# Mutating a minibinder against a Methanofollis HEAT-repeat protein

The target was a PBS lyase HEAT domain protein repeat-containing protein from Methanofollis, or possibly one domain of it: MGKIEEMESAGDLDGIADKVRSGATSERVAAAWKLGAHGDEGVRRLMPLLLDGSLEERWRAAMGLTRAGEKAVDPLIGALASERPETRSAAAWALQEIGDRKAVKPLIKALEDSEDSCRWMAAACLIRFADEEGLKALEDALGKESEEGRGYIGLLAEGS

The starting binder had 69 residues: IKEVQRQIRPTARFIQFLKVNSHPAVKKAKKAGDKALVKKVRKDYKALIEEFQLDKQLAEDRLAELLAQ

The site was mostly helical. Binder helix 1 ran from target Trp33, across Trp59, Met63 and Trp93, to Trp120, Tyr152 and Leu156. Binder helix 2 lay against target Val29, Glu56, Trp59 and Arg60.

All structures were computed, and every effect reflects how a structure prediction model rated the interface, with nothing measured. Each variant was built on the best design so far, the incumbent, and compared with it. Mutations were carried forward only when a variant became the incumbent.

## V20W + E51D

Binder Val20, in helix 1, rested against target Leu155 and Leu156. Binder Glu51, in helix 2, touched target Thr25, Arg28 and Val29 and formed salt bridges with Arg28 and Arg60. The double mutant underperformed the start in silico.

The tryptophan met target Leu155 and Gly159. The aspartate kept both salt bridges, but lost the packing and sat near the like-charged target Glu56. Either mutation could have been responsible.

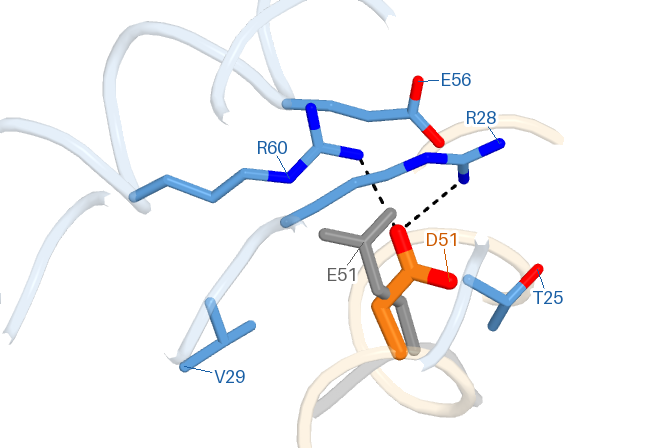
E51D is shown with the old side chain gray, the new one orange, and target Thr25, Arg28, Val29, Glu56 and Arg60 blue. In every panel, a dashed line is a polar contact in that particular model; the description keeps to bonds found in a majority of the models.

## V20E

This mutation replaced only binder Val20, the neighbor of target Leu155 and Leu156. The variant scored below the start.

Glutamate merely grazed those leucines and target Gly159. A charged group was probably a poor substitute for valine on so nonpolar a patch.

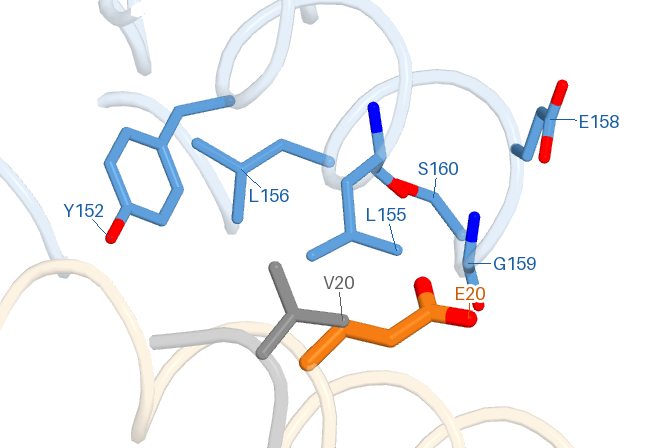
V20E is shown beside target Tyr152, Leu155, Leu156 and Gly159.

## L48S

Binder Leu48, in helix 2, lay against target Leu55, Glu56 and Trp59. Serine was predicted to strengthen binding, and this variant became the incumbent.

Serine kept only the Trp59 contact. Elsewhere, binder Glu3 gained a salt bridge to target Arg67, and binder Gln7 replaced Arg9 and Pro10 against target Trp33. Removing bulk beside the acidic Glu56 may have let the whole binder settle differently.

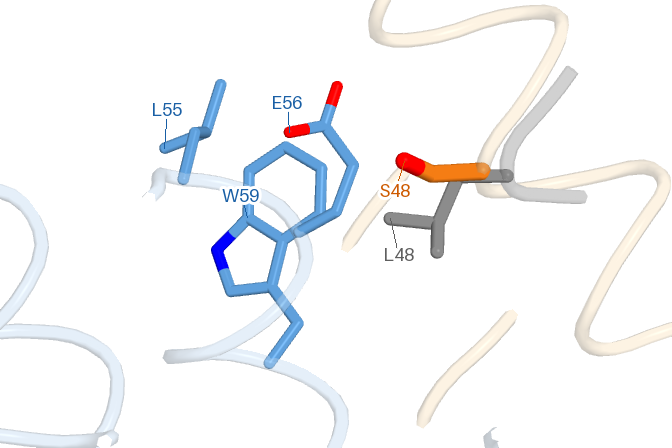
L48S is shown with target Leu55, Glu56 and Trp59.

## T11S

Binder Thr11, in helix 1, only brushed target Met63. The serine variant scored level with the incumbent.

Serine was just as marginal a contact. Although nearby contacts shifted, the threonine methyl group appeared to contribute little.

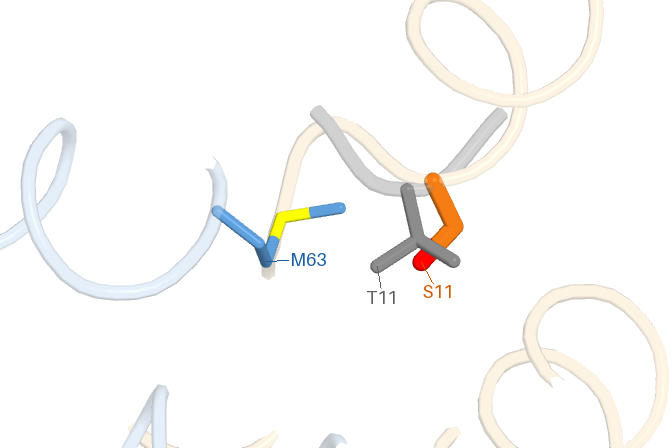
T11S is shown next to target Met63.

## N21Y

Binder Asn21, in helix 1, made glancing contact with target Ser89, Ser117 and Leu156. With tyrosine there, the design was far less likely to bind, by the model.

The ring touched target Trp59, Ser89, Met121 and Leu156, with a hydrogen bond to Ser89. Those gains do not explain the result. One possibility is crowding of binder Phe17, which used the same area and lost its own Ser89 contact.

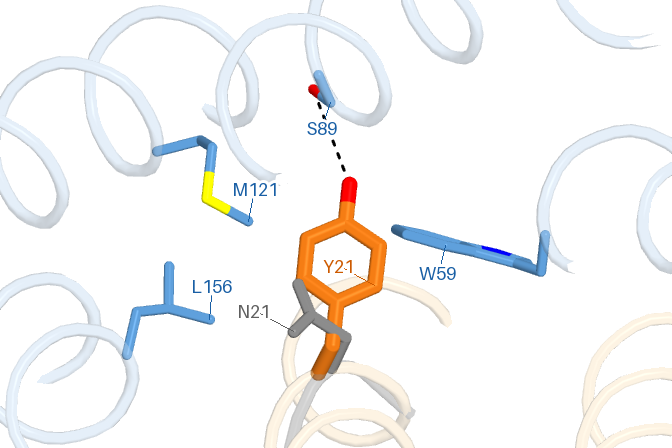
N21Y is shown among target Trp59, Ser89, Met121 and Leu156, with the old binder laid onto the new pose.

## E51L

In the incumbent, binder Glu51 lay along target Thr25, Arg28 and Val29 and paired with Arg60. Leucine was predicted to weaken binding greatly.

It touched only target Glu56. Binder Asp55 picked up a salt bridge to target Arg60, evidently without making up the difference. This arginine-lined spot seemed to suit glutamate's combination of charge and reach.

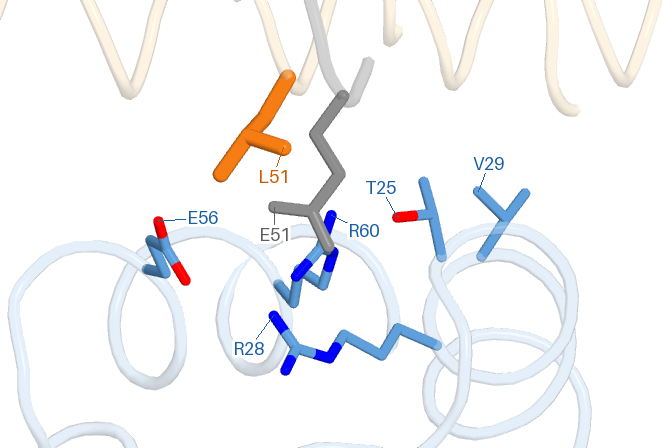
E51L is shown with target Thr25, Arg28, Val29, Glu56 and Arg60.

## F17M

Binder Phe17, in helix 1, nestled among target Ser89, Trp93, Met121 and Leu156. The methionine variant scored far below the incumbent.

Methionine kept most of those partners, exchanging Ser89 for Trp59. The similar contacts suggest that shape mattered: a flexible chain probably filled this pocket less well than a flat, rigid ring.

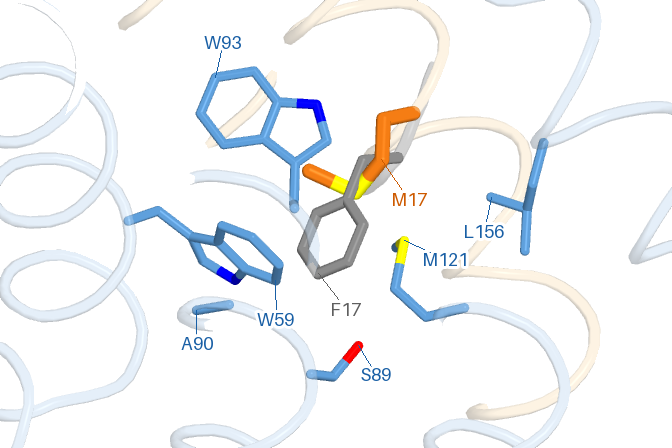
F17M is shown among target Trp59, Ser89, Ala90, Trp93, Met121 and Leu156.

## V20W

Binder Val20, now touching target Tyr152, Leu155 and Leu156, was changed to tryptophan with no accompanying mutation. The variant underperformed in silico by a wide margin.

Tryptophan kept both leucines but lost Tyr152, and binder Phe17 slipped off target Ser89. The large ring may have disturbed the seating of helix 1.

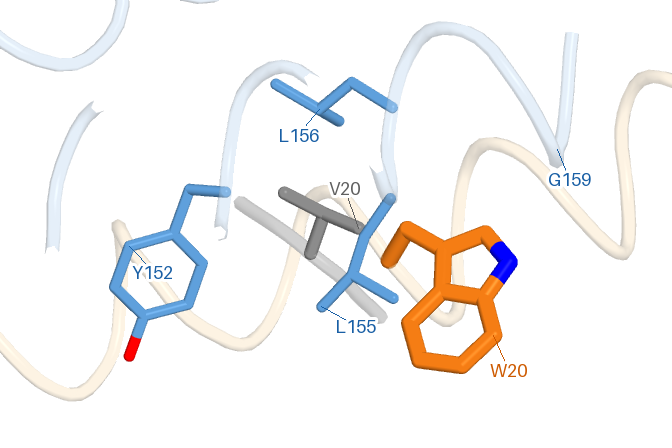
V20W is shown beside target Tyr152, Leu155, Leu156 and Gly159.

## F52I

Binder Phe52, in helix 2, spanned target Val29, Trp59, Arg60 and Met63. Isoleucine sharply weakened predicted binding.

It reached only Trp59, while binder Glu51 and Leu54 lost their contacts with target Val29 and Ser26, respectively. Hydrophobicity alone was apparently insufficient where the side chain had to cover such a broad surface.

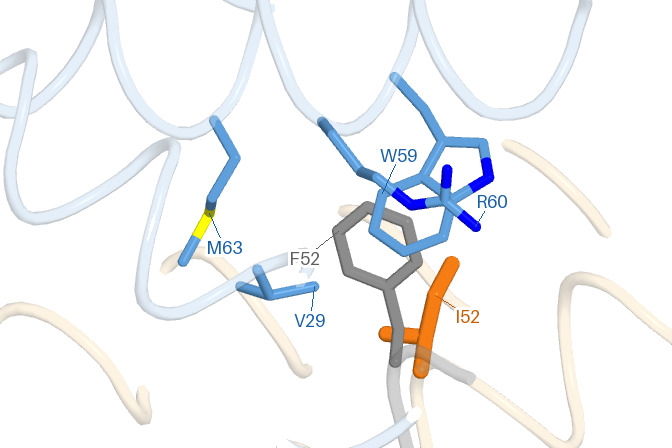
F52I is shown with target Val29, Trp59, Arg60 and Met63.

## R6L

Binder Arg6, early in helix 1, sat near another positive charge, target Arg67. Leucine left predicted binding essentially unchanged.

It removed that pairing but only skimmed target Trp33. Any repulsion between the arginines was probably minor.

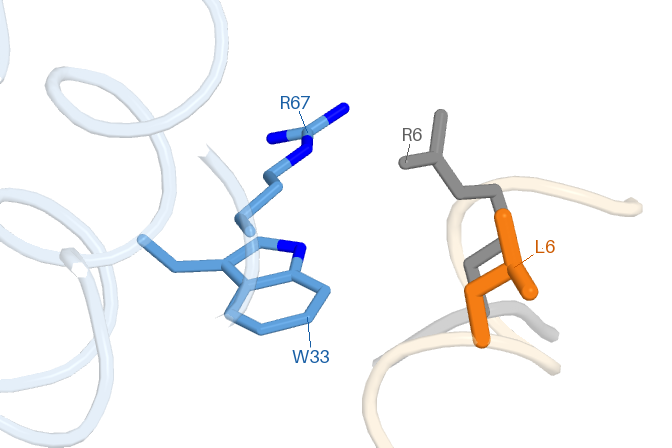
R6L is shown near target Trp33 and Arg67.

## Y45L

Binder Tyr45, in helix 2, leaned on target Trp59. The leucine variant performed about as well as the incumbent in silico.

Leucine found no consistent partner on the target, and several helix 1 contacts rearranged. The tyrosine contact thus looked dispensable, a reminder that an aromatic residue at an interface need not be an anchor.

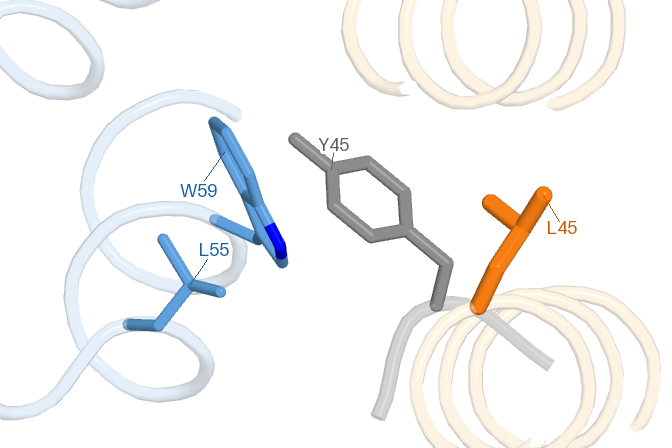
Y45L is shown with target Leu55 and Trp59.

## P24A

Binder Pro24, in helix 1, sat against target Trp120. The alanine variant outperformed the incumbent in silico and replaced it, adding P24A to L48S.

Alanine made only faint contact with target Asp116, Ser117 and Trp120. Farther away, binder Phe14 gained target Ala62, and binder Phe17 gained target Trp59 and Ala90. Proline lacks the backbone NH used in helical hydrogen bonds, so replacing it may have relaxed the helix and seated both rings better.

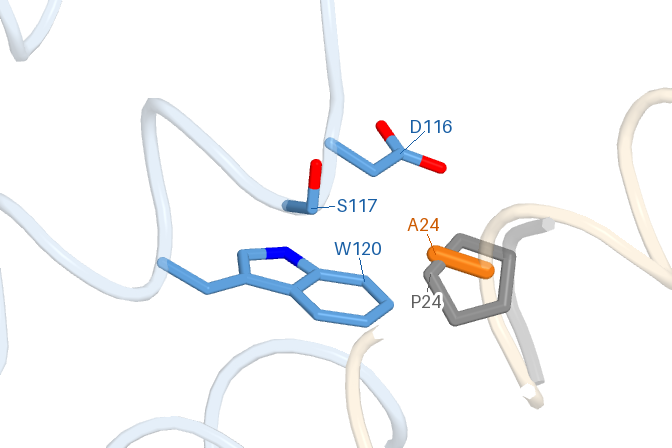
P24A is shown beside target Asp116, Ser117 and Trp120.

## F14K + K28H

In helix 1, binder Phe14 touched target Trp59, Ala62, Met63 and Trp93, while binder Lys28 formed a salt bridge with target Glu115. This variant scored far below the incumbent.

The new lysine kept only the two tryptophans, and the histidine traded the salt bridge for a hydrogen bond to target Asp116. Placing a charge in a hydrophobic patch is a plausible cause, but neither mutation was tested alone.

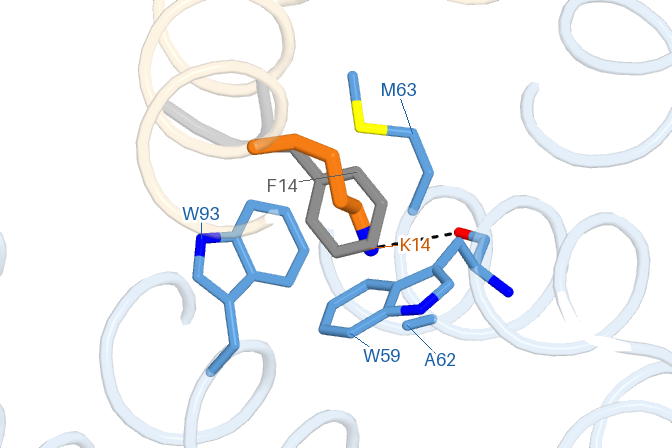
F14K is shown among target Trp59, Ala62, Met63 and Trp93.

## H23K

Binder His23, in helix 1, contacted target Glu148 and Tyr152 and hydrogen-bonded to the glutamate. The lysine variant was about equally likely to bind, by the model.

Lysine retained only Tyr152, while binder Ala24 gained target Trp120. The hydrogen bond appeared to be expendable.

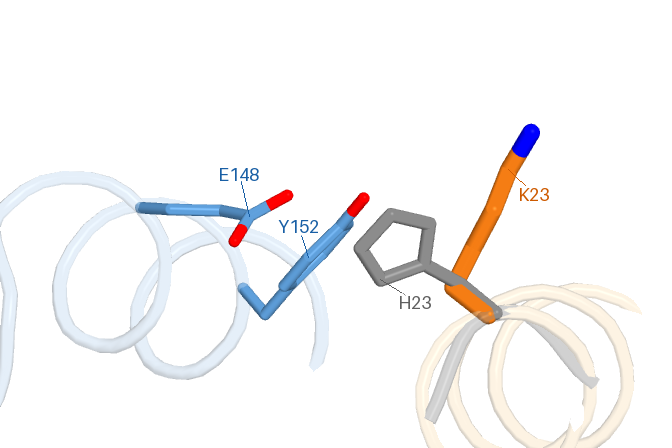
H23K is shown with target Glu148 and Tyr152.

## P10T + D55A

Binder Pro10, in helix 1, was just within reach of target Met63, Trp93 and Glu97. Binder Asp55, in helix 2, rested on target Val29. The variant scored above the incumbent and took its place, so both mutations joined L48S and P24A.

Threonine fitted against target Trp33, Met63 and Trp93, and alanine kept Val29. Binder Arg6 also gained target Trp33 and a hydrogen bond to the backbone of target Thr66. Closer packing, removal of a helical proline or alanine's helix preference could each have helped, and the credit cannot be divided.

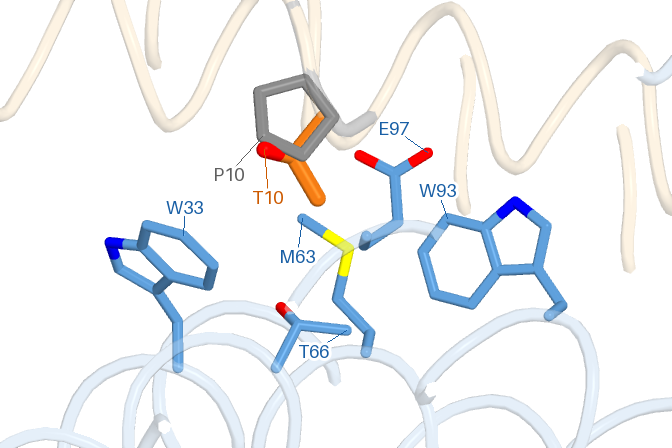
P10T is shown among target Trp33, Met63, Thr66, Trp93 and Glu97.

## E3Q + R9L

In helix 1, binder Glu3 had a hydrogen bond to target Trp33 and a salt bridge with Arg67, while binder Arg9 touched target Ser160. Replacing both made no clear difference to predicted binding.

Glutamine barely reached Trp33 and Arg67, and leucine had no lasting target contact. These peripheral interactions probably added little, as is common where water competes for polar groups.

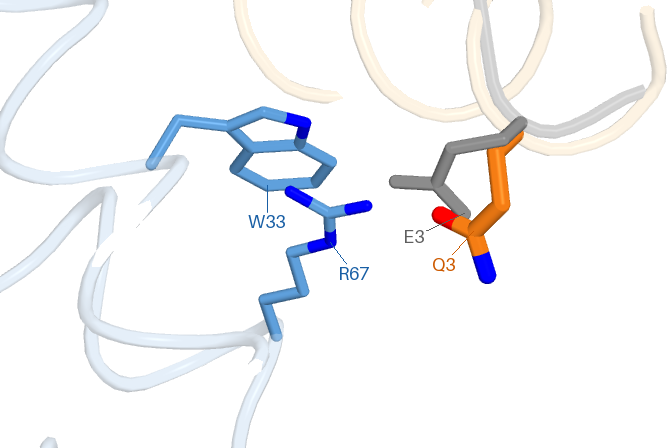
E3Q is shown near target Trp33 and Arg67.

## F17I

Binder Phe17 was now surrounded by target Trp59, Ser89, Ala90, Trp93, Met121 and Leu156. The isoleucine variant underperformed in silico.

Isoleucine lost Ser89 and Ala90, and binder Asn21 lost its hydrogen bond to target Ser89. Like methionine, it met the large hydrophobic residues but seemed unable to fill the pocket as the ring had.

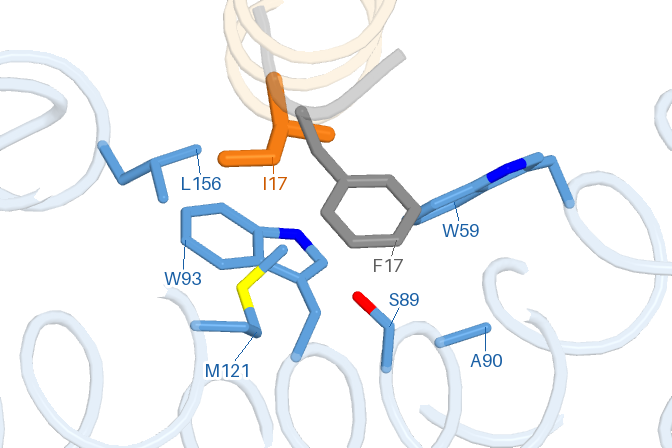
F17I is shown among target Trp59, Ser89, Ala90, Trp93, Met121 and Leu156.

## H23I

In this incumbent, binder His23 touched target Trp120, Glu148 and Tyr152, with hydrogen bonds to the latter two. The isoleucine variant scored about the same.

Only the Tyr152 packing survived. As with lysine, losing histidine's polar interactions appeared to cost little.

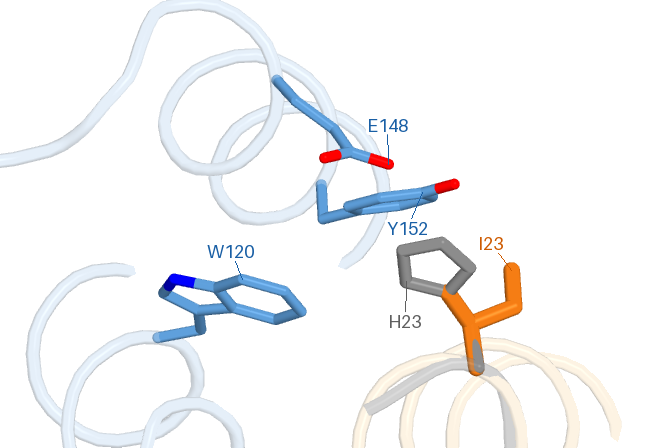
H23I is shown with target Trp120, Glu148 and Tyr152.

## H23Y

Binder His23, with those same three target partners, was changed to tyrosine. Predicted binding hardly moved.

Tyrosine touched all three and kept the hydrogen bond to target Glu148. Basic, aliphatic and aromatic replacements had all fared alike, which suggests a tolerant position.

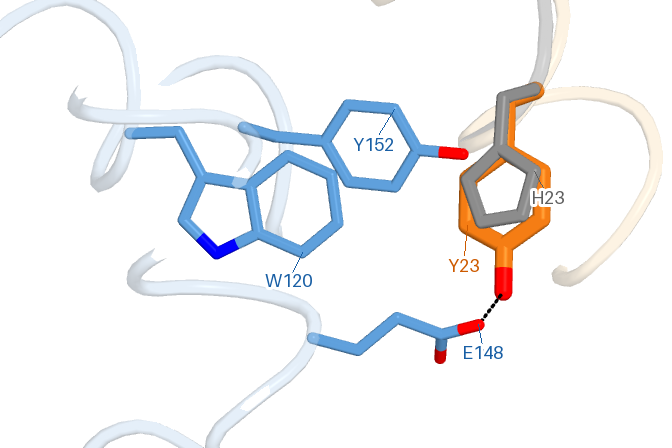
H23Y is shown beside target Trp120, Glu148 and Tyr152.

## The final design and what this target wants

The best design carried P10T + P24A + L48S + D55A. It scored far above the start, and its interface was predicted with confidence.

Its sequence was: IKEVQRQIRTTARFIQFLKVNSHAAVKKAKKAGDKALVKKVRKDYKASIEEFQLAKQLAEDRLAELLAQ

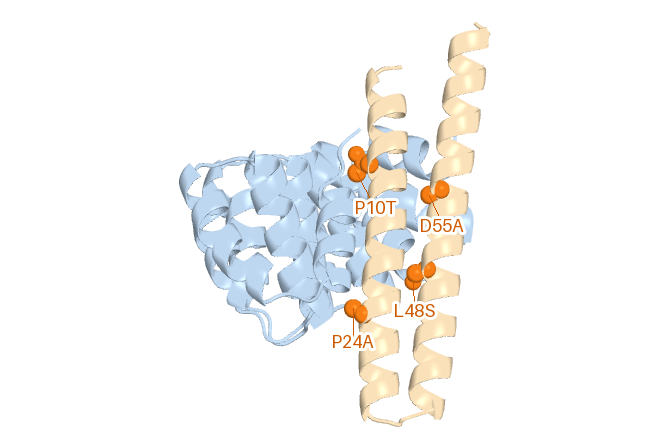
The final complex is shown with the target pale blue, the binder pale orange and the side chains that differ from the start as orange spheres.

The predictions favored an aromatic core. Binder Phe17 suited the pocket formed by target Trp59, Trp93, Met121 and Leu156, and binder Phe52 suited the surface spanning target Val29, Trp59, Arg60 and Met63. The nonaromatic hydrophobic replacements tried at both positions scored lower. Binder Phe14 probably belongs to this core too, though it was changed only in a double mutant.

Around the core, the model preferred glutamate at binder position 51, facing target Arg28 and Arg60, and a compact nonpolar valine at binder position 20, against target Leu156. It also preferred modest side chains at three other binder positions: asparagine over tyrosine at 21, alanine over proline at 24 and serine over leucine at 48. Binder Thr10 and Ala55 were favored as a pair. Binder positions 6, 11, 23 and 45 tolerated the replacements tried, as did 3 and 9 together.

By these predictions, a binder should avoid losing the core rings, putting leucine at position 51, placing a negative charge at 20, or adding a bulky aromatic at 20 or 21, even when that side chain makes new contacts.